Biochemist: The binder covers a stretch of beta sheet and a neighboring helix on PhnG, a subunit of alpha-D-ribose 1-methylphosphonate 5-triphosphate synthase from Rhizobium meliloti.

The target sequence is: MMDAAKTSDDAGVAQRREGMRLLARATLGELSLAWDAIDDKPEVAPVRGPETGLVMVRGKIGGGGDPFNLGEATVSRATVRLSTGEVGHGQLLGTDKARARLAAIFDALFQSAAHRASVEALHEQVAARLDAEDRRKAEETAATRVDFFTMVRGED

The starting minibinder, 71 residues long, is: SNELTIRFVQEFNGRDIMIEVVKDADGTSLEAFYLKIGDDEYLELPLESLSEDDRLALEVFGEQIADRFLN

Predicted complex (target, then binder):
């Protein structure tokens, strides 16, 4: 008896992890337009939030340093349940509760066979924008490298 | 090494959970989580007790926090 469920679990988890990473970096415009384009939208019920709060962050660098207060981060989060049963999570930096809610919705839709292709299209759109931004920054850095070369380091 | 360890506390279902993630050159991973049981008291819980869903969500979010304070 073949165990096809075990084989697909690892690939599905990795795909969802990457999707959640992309959704956290999606703009409100990207999320809103993608949501508007969904046909046969399931009803969305809140489970947690959307809400904004503060998170105190502590940390240390390396294995031997003293821990220190890194600061506070403003965080927005939401958890939603779709009428089709899926639960999704959205959590991201900043005050944009609408982005957090939509990220949660798309995390839930990703788990639905009926909407997975639409969510994958959104993931591809966000990934393409981020890649284009990274390429532009790399080109700008290469173009200015010579102009900003510092002739004098410290005298040490 | 350029390893950054961060800890932060978030509320889940009325309980405060402290999350510890480590970011290094290879990426960000969830290292530990703790249930708050007093003002300065935390009980470490086994990572295996987190659902895969919660682990993914916390690792993705922890990465965002780590990146914010590394840049």
């Amino acid at each position: 008896m073949m165990d096809a469920a075990k084989t697909s679990d690892d690939a599905g988890v990795a795909q969802r992890r990457e999707g959640m990473r992309l959704l956290a970096r999606a703009t409100l415009g990207e999320l809103s337009l993608a949501w508007d384009a969904i046909d046969d939208k399931p009803e969305v019920a809140p489970v947690r939030g959307p809400e904004t709060g503060l998170v105190m962050v502590r940390g240390k660098i390396g294995g031997g340093g003293d821990p220190f207060n890194l600061g506070e981060a403003t965080v927005s989060r939401a958890t939603v349940r779709l009428s089709t049963g899926e639960v999704g999570h959205g959590q991201l930096l900043g005050t944009d509760k609408a982005r957090a809610r939509l990220a949660a919705i798309f995390d839930a839709l990703f788990q639905s066979a009926a909407h997975r292709a639409s969510v994958e299209a959104l993931h591809e759109q966000v990934a393409a924008r981020l890649d284009a931004e990274d390429r532009r920054k790399a080109e700008e850095t290469a173009a200015t490298r010579v102009d900003f070369f510092t002739m004098v380091r410290g005298e040490d | 090494s350029n390893e950054l360890t961060i800890r932060f506390v978030q509320e889940f279902n009325g309980r405060d959970i402290m999350i510890e993630v480590v970011k290094d050159a290879d990426g960000t991973s969830l290292e530990a989580f703790y249930l708050k049981i007093g003002d300065d008291e935390y009980l470490e819980l086994p990572l295996e007790s987190l659902s895969e869903d919660d682990r993914l969500a916390l690792e993705v979010f922890g990465e965002q926090i780590a990146d914010r304070f590394l840049n």

How do they fit together?

Structural biologist: The binder's first strand pairs with a target strand, while its helix lies across the target's sheet and helix. Every structure and binding verdict here is predicted from modeling, with nothing measured. Each mutant is built on the best design so far, the incumbent, and compared with it.

Biochemist: Does A to D at position 25 impair binding?

Structural biologist: No, predicted binding is left intact. Neither side chain makes lasting contact with the target from this binder loop. With no advantage, the mutation is dropped.

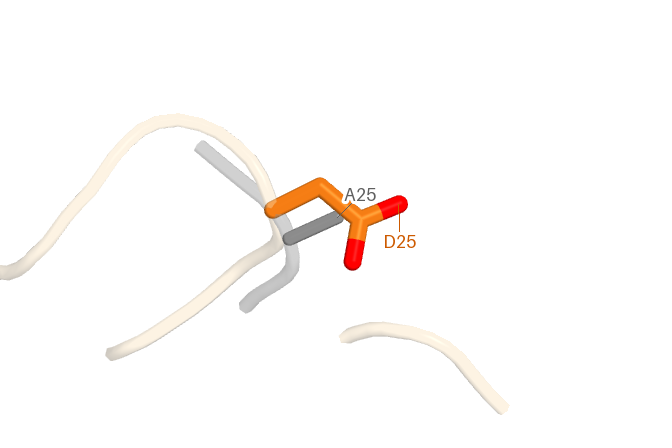
A to D at position 25, with the old side chain gray and the new orange; target residues, blue in close-ups, are too distant to appear. These views use one predicted model apiece and draw its polar contacts as dashes; the description keeps to bonds found in a majority of the models.

Biochemist: Is binding enhanced by E to I at position 52 with R to I at position 68?

Structural biologist: No, it is predicted to diminish. On the binder helix, I52 only grazes target V13, where glutamate nestles, while I68 still meets target L93. Binder E11 also loses its salt bridge to target R77, though it gains one to R48. Neither mutation can be blamed alone.

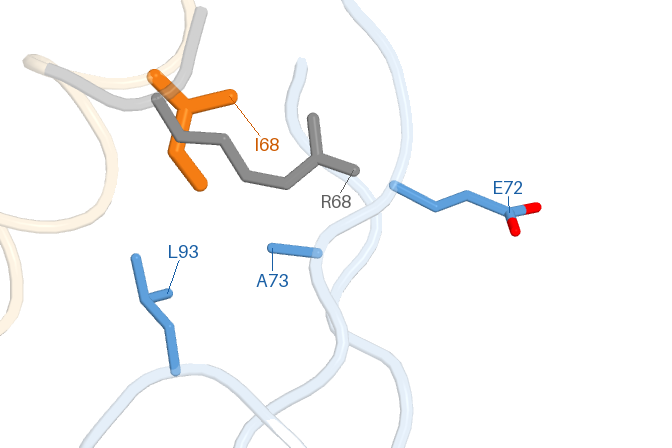
R to I at position 68, with target E72, A73 and L93.

Biochemist: If built, would a mutant with F to I at position 8 and E to Y at position 59 beat the incumbent?

Structural biologist: Probably not; it is expected to fall short. Strand position 8 rests against target V55 either way. On the helix, Y59 leans on target R17 and hydrogen-bonds to R21, but gives up glutamate's salt bridge to R17. That lost charge pairing may be the cost, though it isn't isolated.

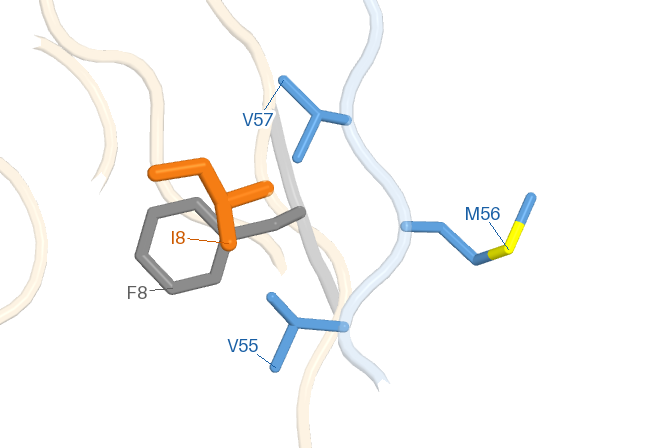
F to I at position 8, with target V55, M56 and V57.

Biochemist: Is L to I at position 56 better, worse or the same for binding?

Structural biologist: The same, by prediction. Both isomers reach from the binder helix to target V13 and R17, so this patch seems to accept either branching pattern. The starting design remains the incumbent.

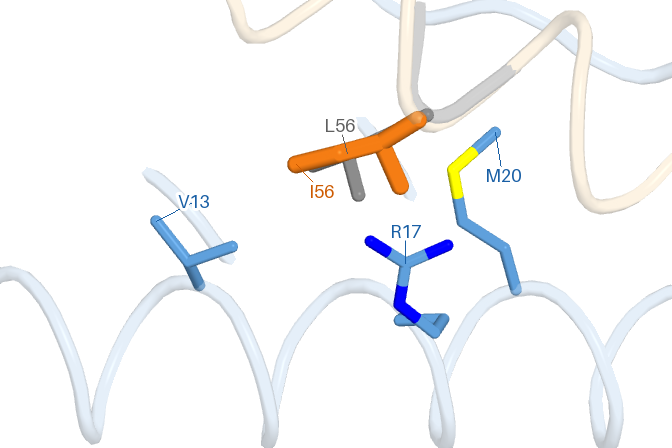
L to I at position 56, with target V13, R17 and M20.

Biochemist: Will R to E at position 7 with F to I at position 8 let the binder engage more strongly?

Structural biologist: Yes, slightly more strongly in the model. Binder E7 keeps the backbone hydrogen bond to target R58 and adds a salt bridge to K60, while the smaller I8 only brushes target V55, M56 and V57. Binder D40 also pairs with target R58. An acid plausibly suits these basic neighbors better than arginine does, but the mutations come together, and both carry forward.

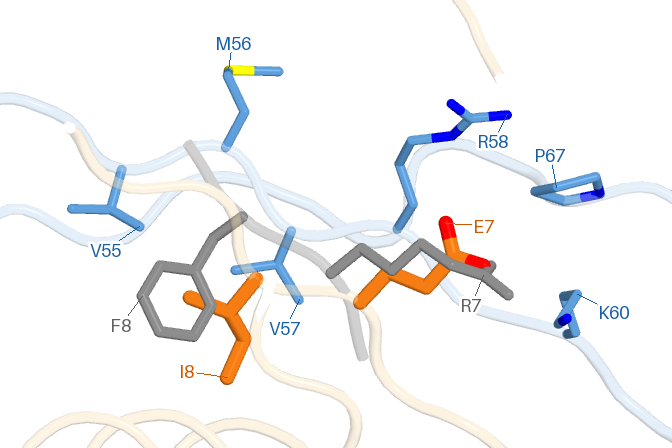
R to E at position 7 and F to I at position 8, with target V55, M56, V57, R58 and K60.

Biochemist: Is I to M at position 65 with F to Y at position 69 a favorable change?

Structural biologist: It is predicted to be neutral, so neither is kept. Near the end of the binder helix, M65 settles against target A73, which isoleucine only skims. Y69 retains target V57, L70 and A73 but loses G71 and E72. The gains and losses may cancel.

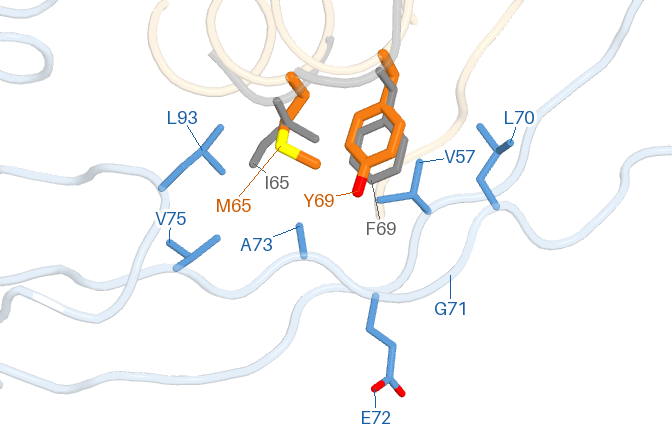
I to M at position 65 and F to Y at position 69, with target V57, L70, A73 and L93.

Biochemist: Does E to K at position 3 with E to R at position 7 impair binding?

Structural biologist: Yes, predicted binding is impaired. Loop position 3 keeps its backbone hydrogen bond to target G62. Binder R7, however, puts a positive charge beside target K60 in place of a salt bridge, and binder D40 loses target R58. That fits a preference for acid at position 7, although the new lysine may contribute.

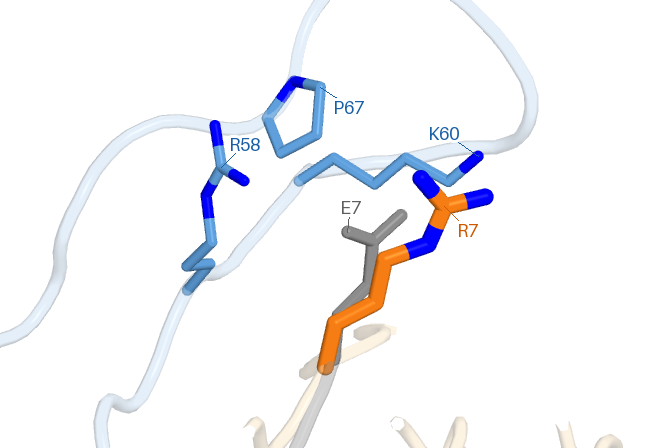
E to R at position 7, with target R58, K60 and P67.

Biochemist: Is binding enhanced by L to Y at position 4?

Structural biologist: No, the model has it diminished. Early in the binder's first strand, tyrosine lies against target I61, which leucine hardly reaches. Elsewhere, binder E11 loses its salt bridge to target R48, and binder F69 loses target G71 and E72. Perhaps accommodating the ring shifts the binder.

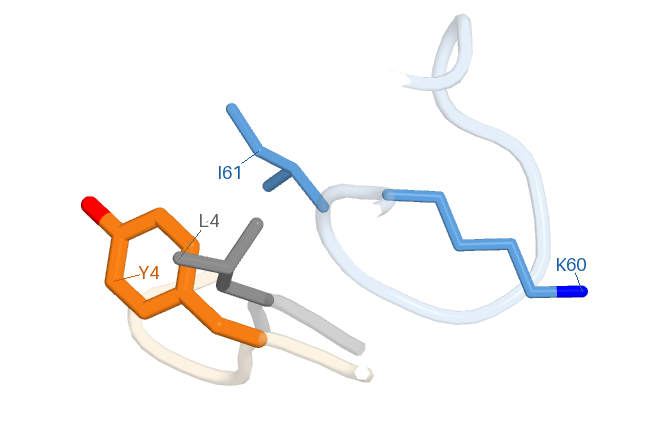
L to Y at position 4, with target K60 and I61.

Biochemist: Would T to D at position 5 with E to Y at position 7 beat the incumbent, if built?

Structural biologist: Probably not; its computed binding falls short. Both strand positions keep their backbone hydrogen bonds, and D5 rests on target K60 as threonine does. Y7 cannot form the salt bridge to that lysine, which is the likeliest explanation.

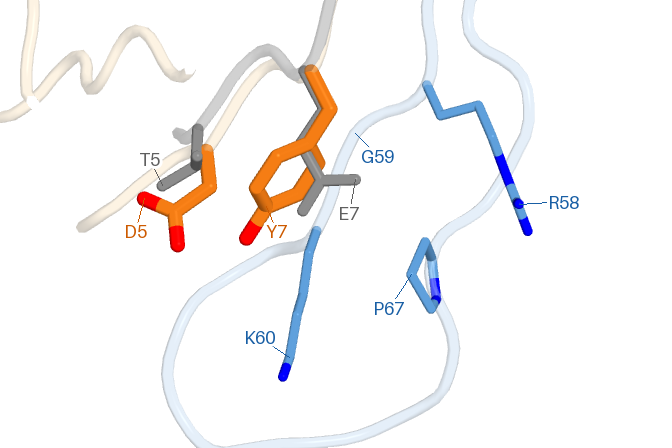
T to D at position 5 and E to Y at position 7, with target R58, G59, K60 and P67.

Biochemist: Is E to D at position 11 better, worse or the same?

Structural biologist: The same in predicted binding. The shorter acid on the binder strand keeps the salt bridge to target R48 and the backbone hydrogen bond to R77, but no longer pairs its charge with R77. That loss appears tolerable, and the incumbent stays.

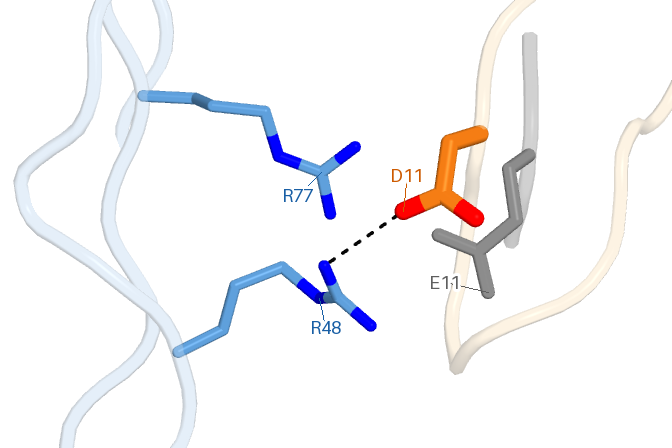
E to D at position 11, with target R48 and R77.

Biochemist: Will T to D at position 5 with F to H at position 12 make the binder engage more strongly?

Structural biologist: No, about as strongly, the model suggests. Binder D5 keeps its backbone hydrogen bond to target K60 but loses threonine's packing there. Farther along the strand, phenylalanine only skims target R77 and H89, and histidine just R77. Neither is kept, but the tie points further toward tyrosine as the previous mutant's problem.

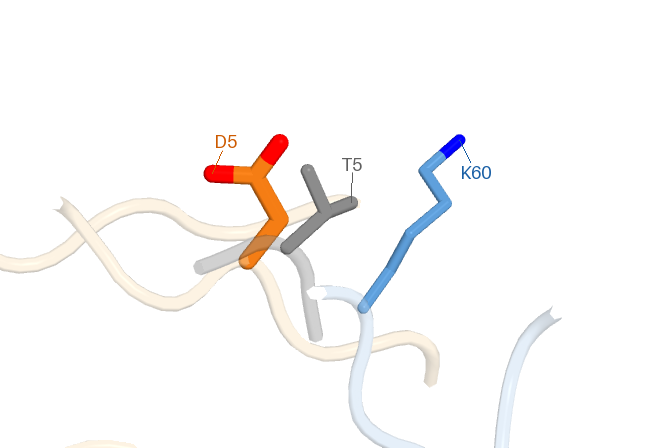
T to D at position 5, with target K60.

Biochemist: Is V to L at position 9 favorable for binding?

Structural biologist: Yes, slightly favorable by prediction, and it joins the incumbent. Valine makes glancing contact with target V55 and M56, whereas leucine's backbone hydrogen-bonds to that of M56. Binder I65 also gains contact with target V55. Since the new bond uses main-chain atoms, leucine presumably helps by changing how the strand sits.

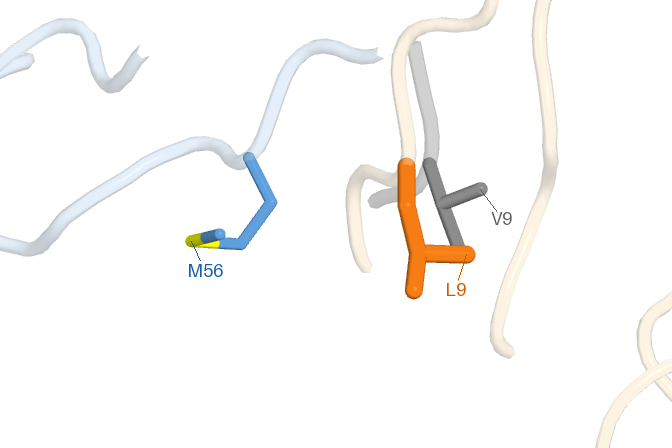
V to L at position 9, with target M56.

Biochemist: Does E to W at position 7 impair binding?

Structural biologist: Yes, modeled binding is impaired. In this incumbent, glutamate forms salt bridges to both target R58 and K60. Tryptophan keeps the backbone hydrogen bond and spreads over target G59, K60 and P67, but forfeits both bridges. This single mutation is the clearest sign that charge matters more than bulk here.

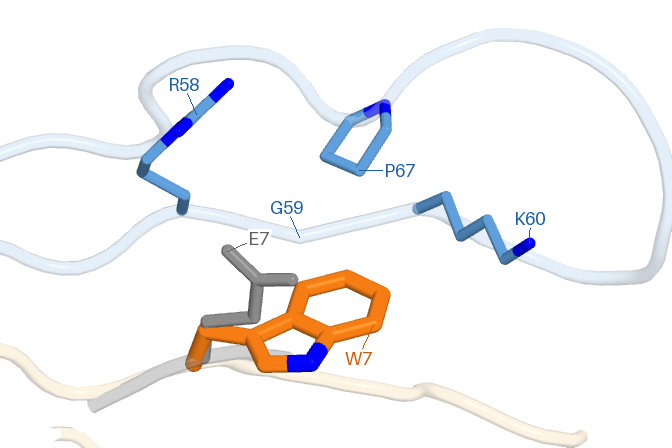
E to W at position 7, with target R58, G59, K60 and P67.

Biochemist: Is binding enhanced by L to F at position 9 with I to V at position 65?

Structural biologist: No, it is predicted to be essentially unaltered. Binder F9 keeps the strand pairing and adds packing against target M56 and R58. The smaller V65 loses target V55 and only grazes V57 and L93. One mutation may offset the other, and the incumbent stands.

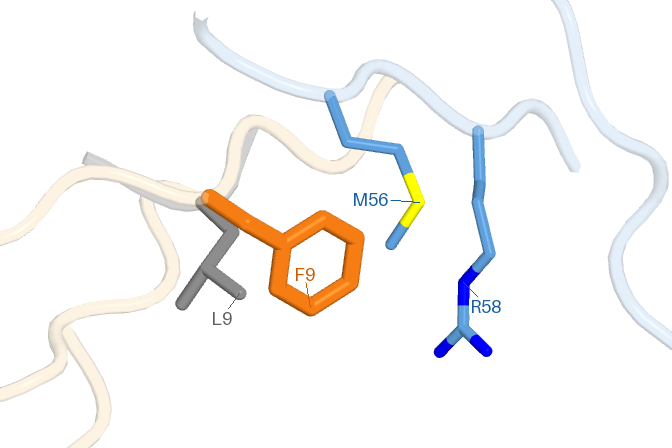
L to F at position 9, with target M56 and R58.

Biochemist: Assuming it were built, would D to E at position 40 beat the incumbent?

Structural biologist: Probably not; they are expected to be even. Either acid reaches from this binder loop to form a salt bridge with target R58, so extra length seems to add nothing. Aspartate stays.

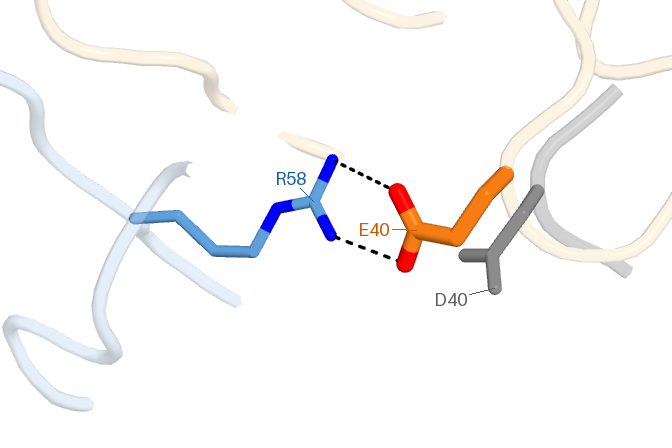
D to E at position 40, with target R58.

Biochemist: Is L to Q at position 4 with L to V at position 45 better, worse or the same?

Structural biologist: Better in predicted binding, and both carry forward. Binder L4 brushes target G59, K60 and I61, while Q4 has no persistent contact, nor does either residue at loop position 45. Elsewhere, binder I6, L9 and V60 gain packing on target V57, R58 and R21, respectively, but hydrogen bonds to target G62 and Q91 disappear. The contacts don't readily explain the gain or say which mutation supplies it.

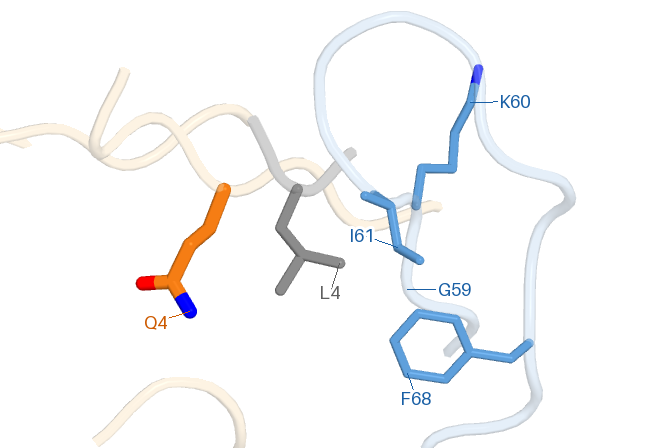
L to Q at position 4, with target G59, K60, I61 and F68.

Biochemist: Will A to I at position 57 let the binder engage more strongly?

Structural biologist: Yes, slightly more strongly by prediction, so it is kept. On the binder helix, alanine scarcely reaches target M20, whereas isoleucine sits against target H89 and Q91, probably filling spare room. Binder D53 also gains a hydrogen bond to target H89, and binder Q64 settles against target A24 and L93.

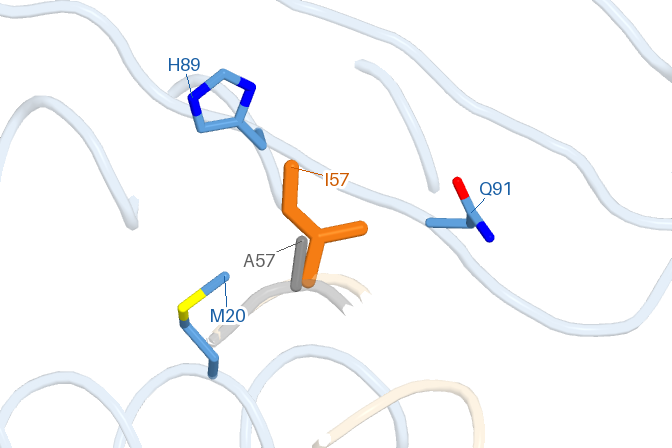
A to I at position 57, with target M20, H89 and Q91.

Biochemist: Which design comes out best overall?

Structural biologist: This incumbent, which differs from the start in having Q4, E7, I8, L9, V45 and I57. It is predicted to bind far better than the starting design, and its interface is modeled with confidence.

Its sequence is: SNEQTIEILQEFNGRDIMIEVVKDADGTSLEAFYLKIGDDEYLEVPLESLSEDDRLILEVFGEQIADRFLN

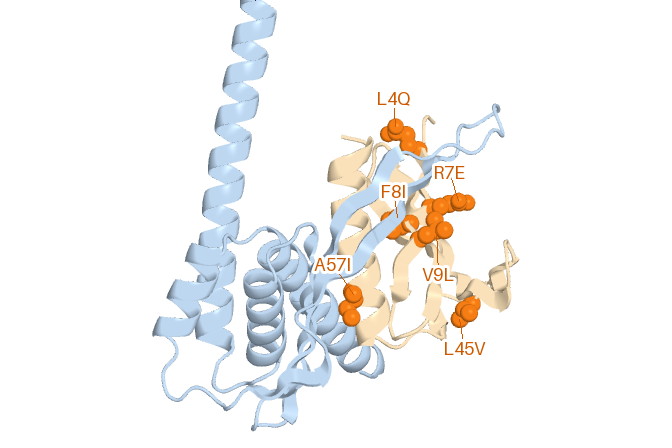
The final complex, with the target pale blue, the binder pale orange and side chains that differ from the start as orange spheres.

Biochemist: What does this target want from a binder?

Structural biologist: The predictions favor a strand whose positions 5, 7 and 9 pair through the backbone with target K60, R58 and M56, with leucine slightly preferred to valine at 9. They also favor acids facing the target's basic residues, most clearly binder E7 beside target R58 and K60. In the final model, binder E11 pairs with target R48 and R77, and binder E20 with target K60. Binder D53, E59 and E63 meet target R16, R17 and R21, respectively.

On the helix, the models favor a well-filled hydrophobic face. Binder L56 and V60 cover target M20, binder I57 reaches target H89 and Q91, and binder F61, I65 and F69 cover the sheet around target V55, V57 and L93. Binder Q64 adds hydrogen bonds to the target backbone. Several of these positions are never varied, so their roles rest on modeled contacts alone.

The predictions argue against basic or aromatic residues at position 7 and tyrosine at position 4. Less certainly, because those mutations come in pairs, they discourage removing the acids at 52 and 59 or the arginine at 68. Extra bulk is favored where it appears to fill a gap, as at binder position 57, but not where it costs salt bridges, as at position 7.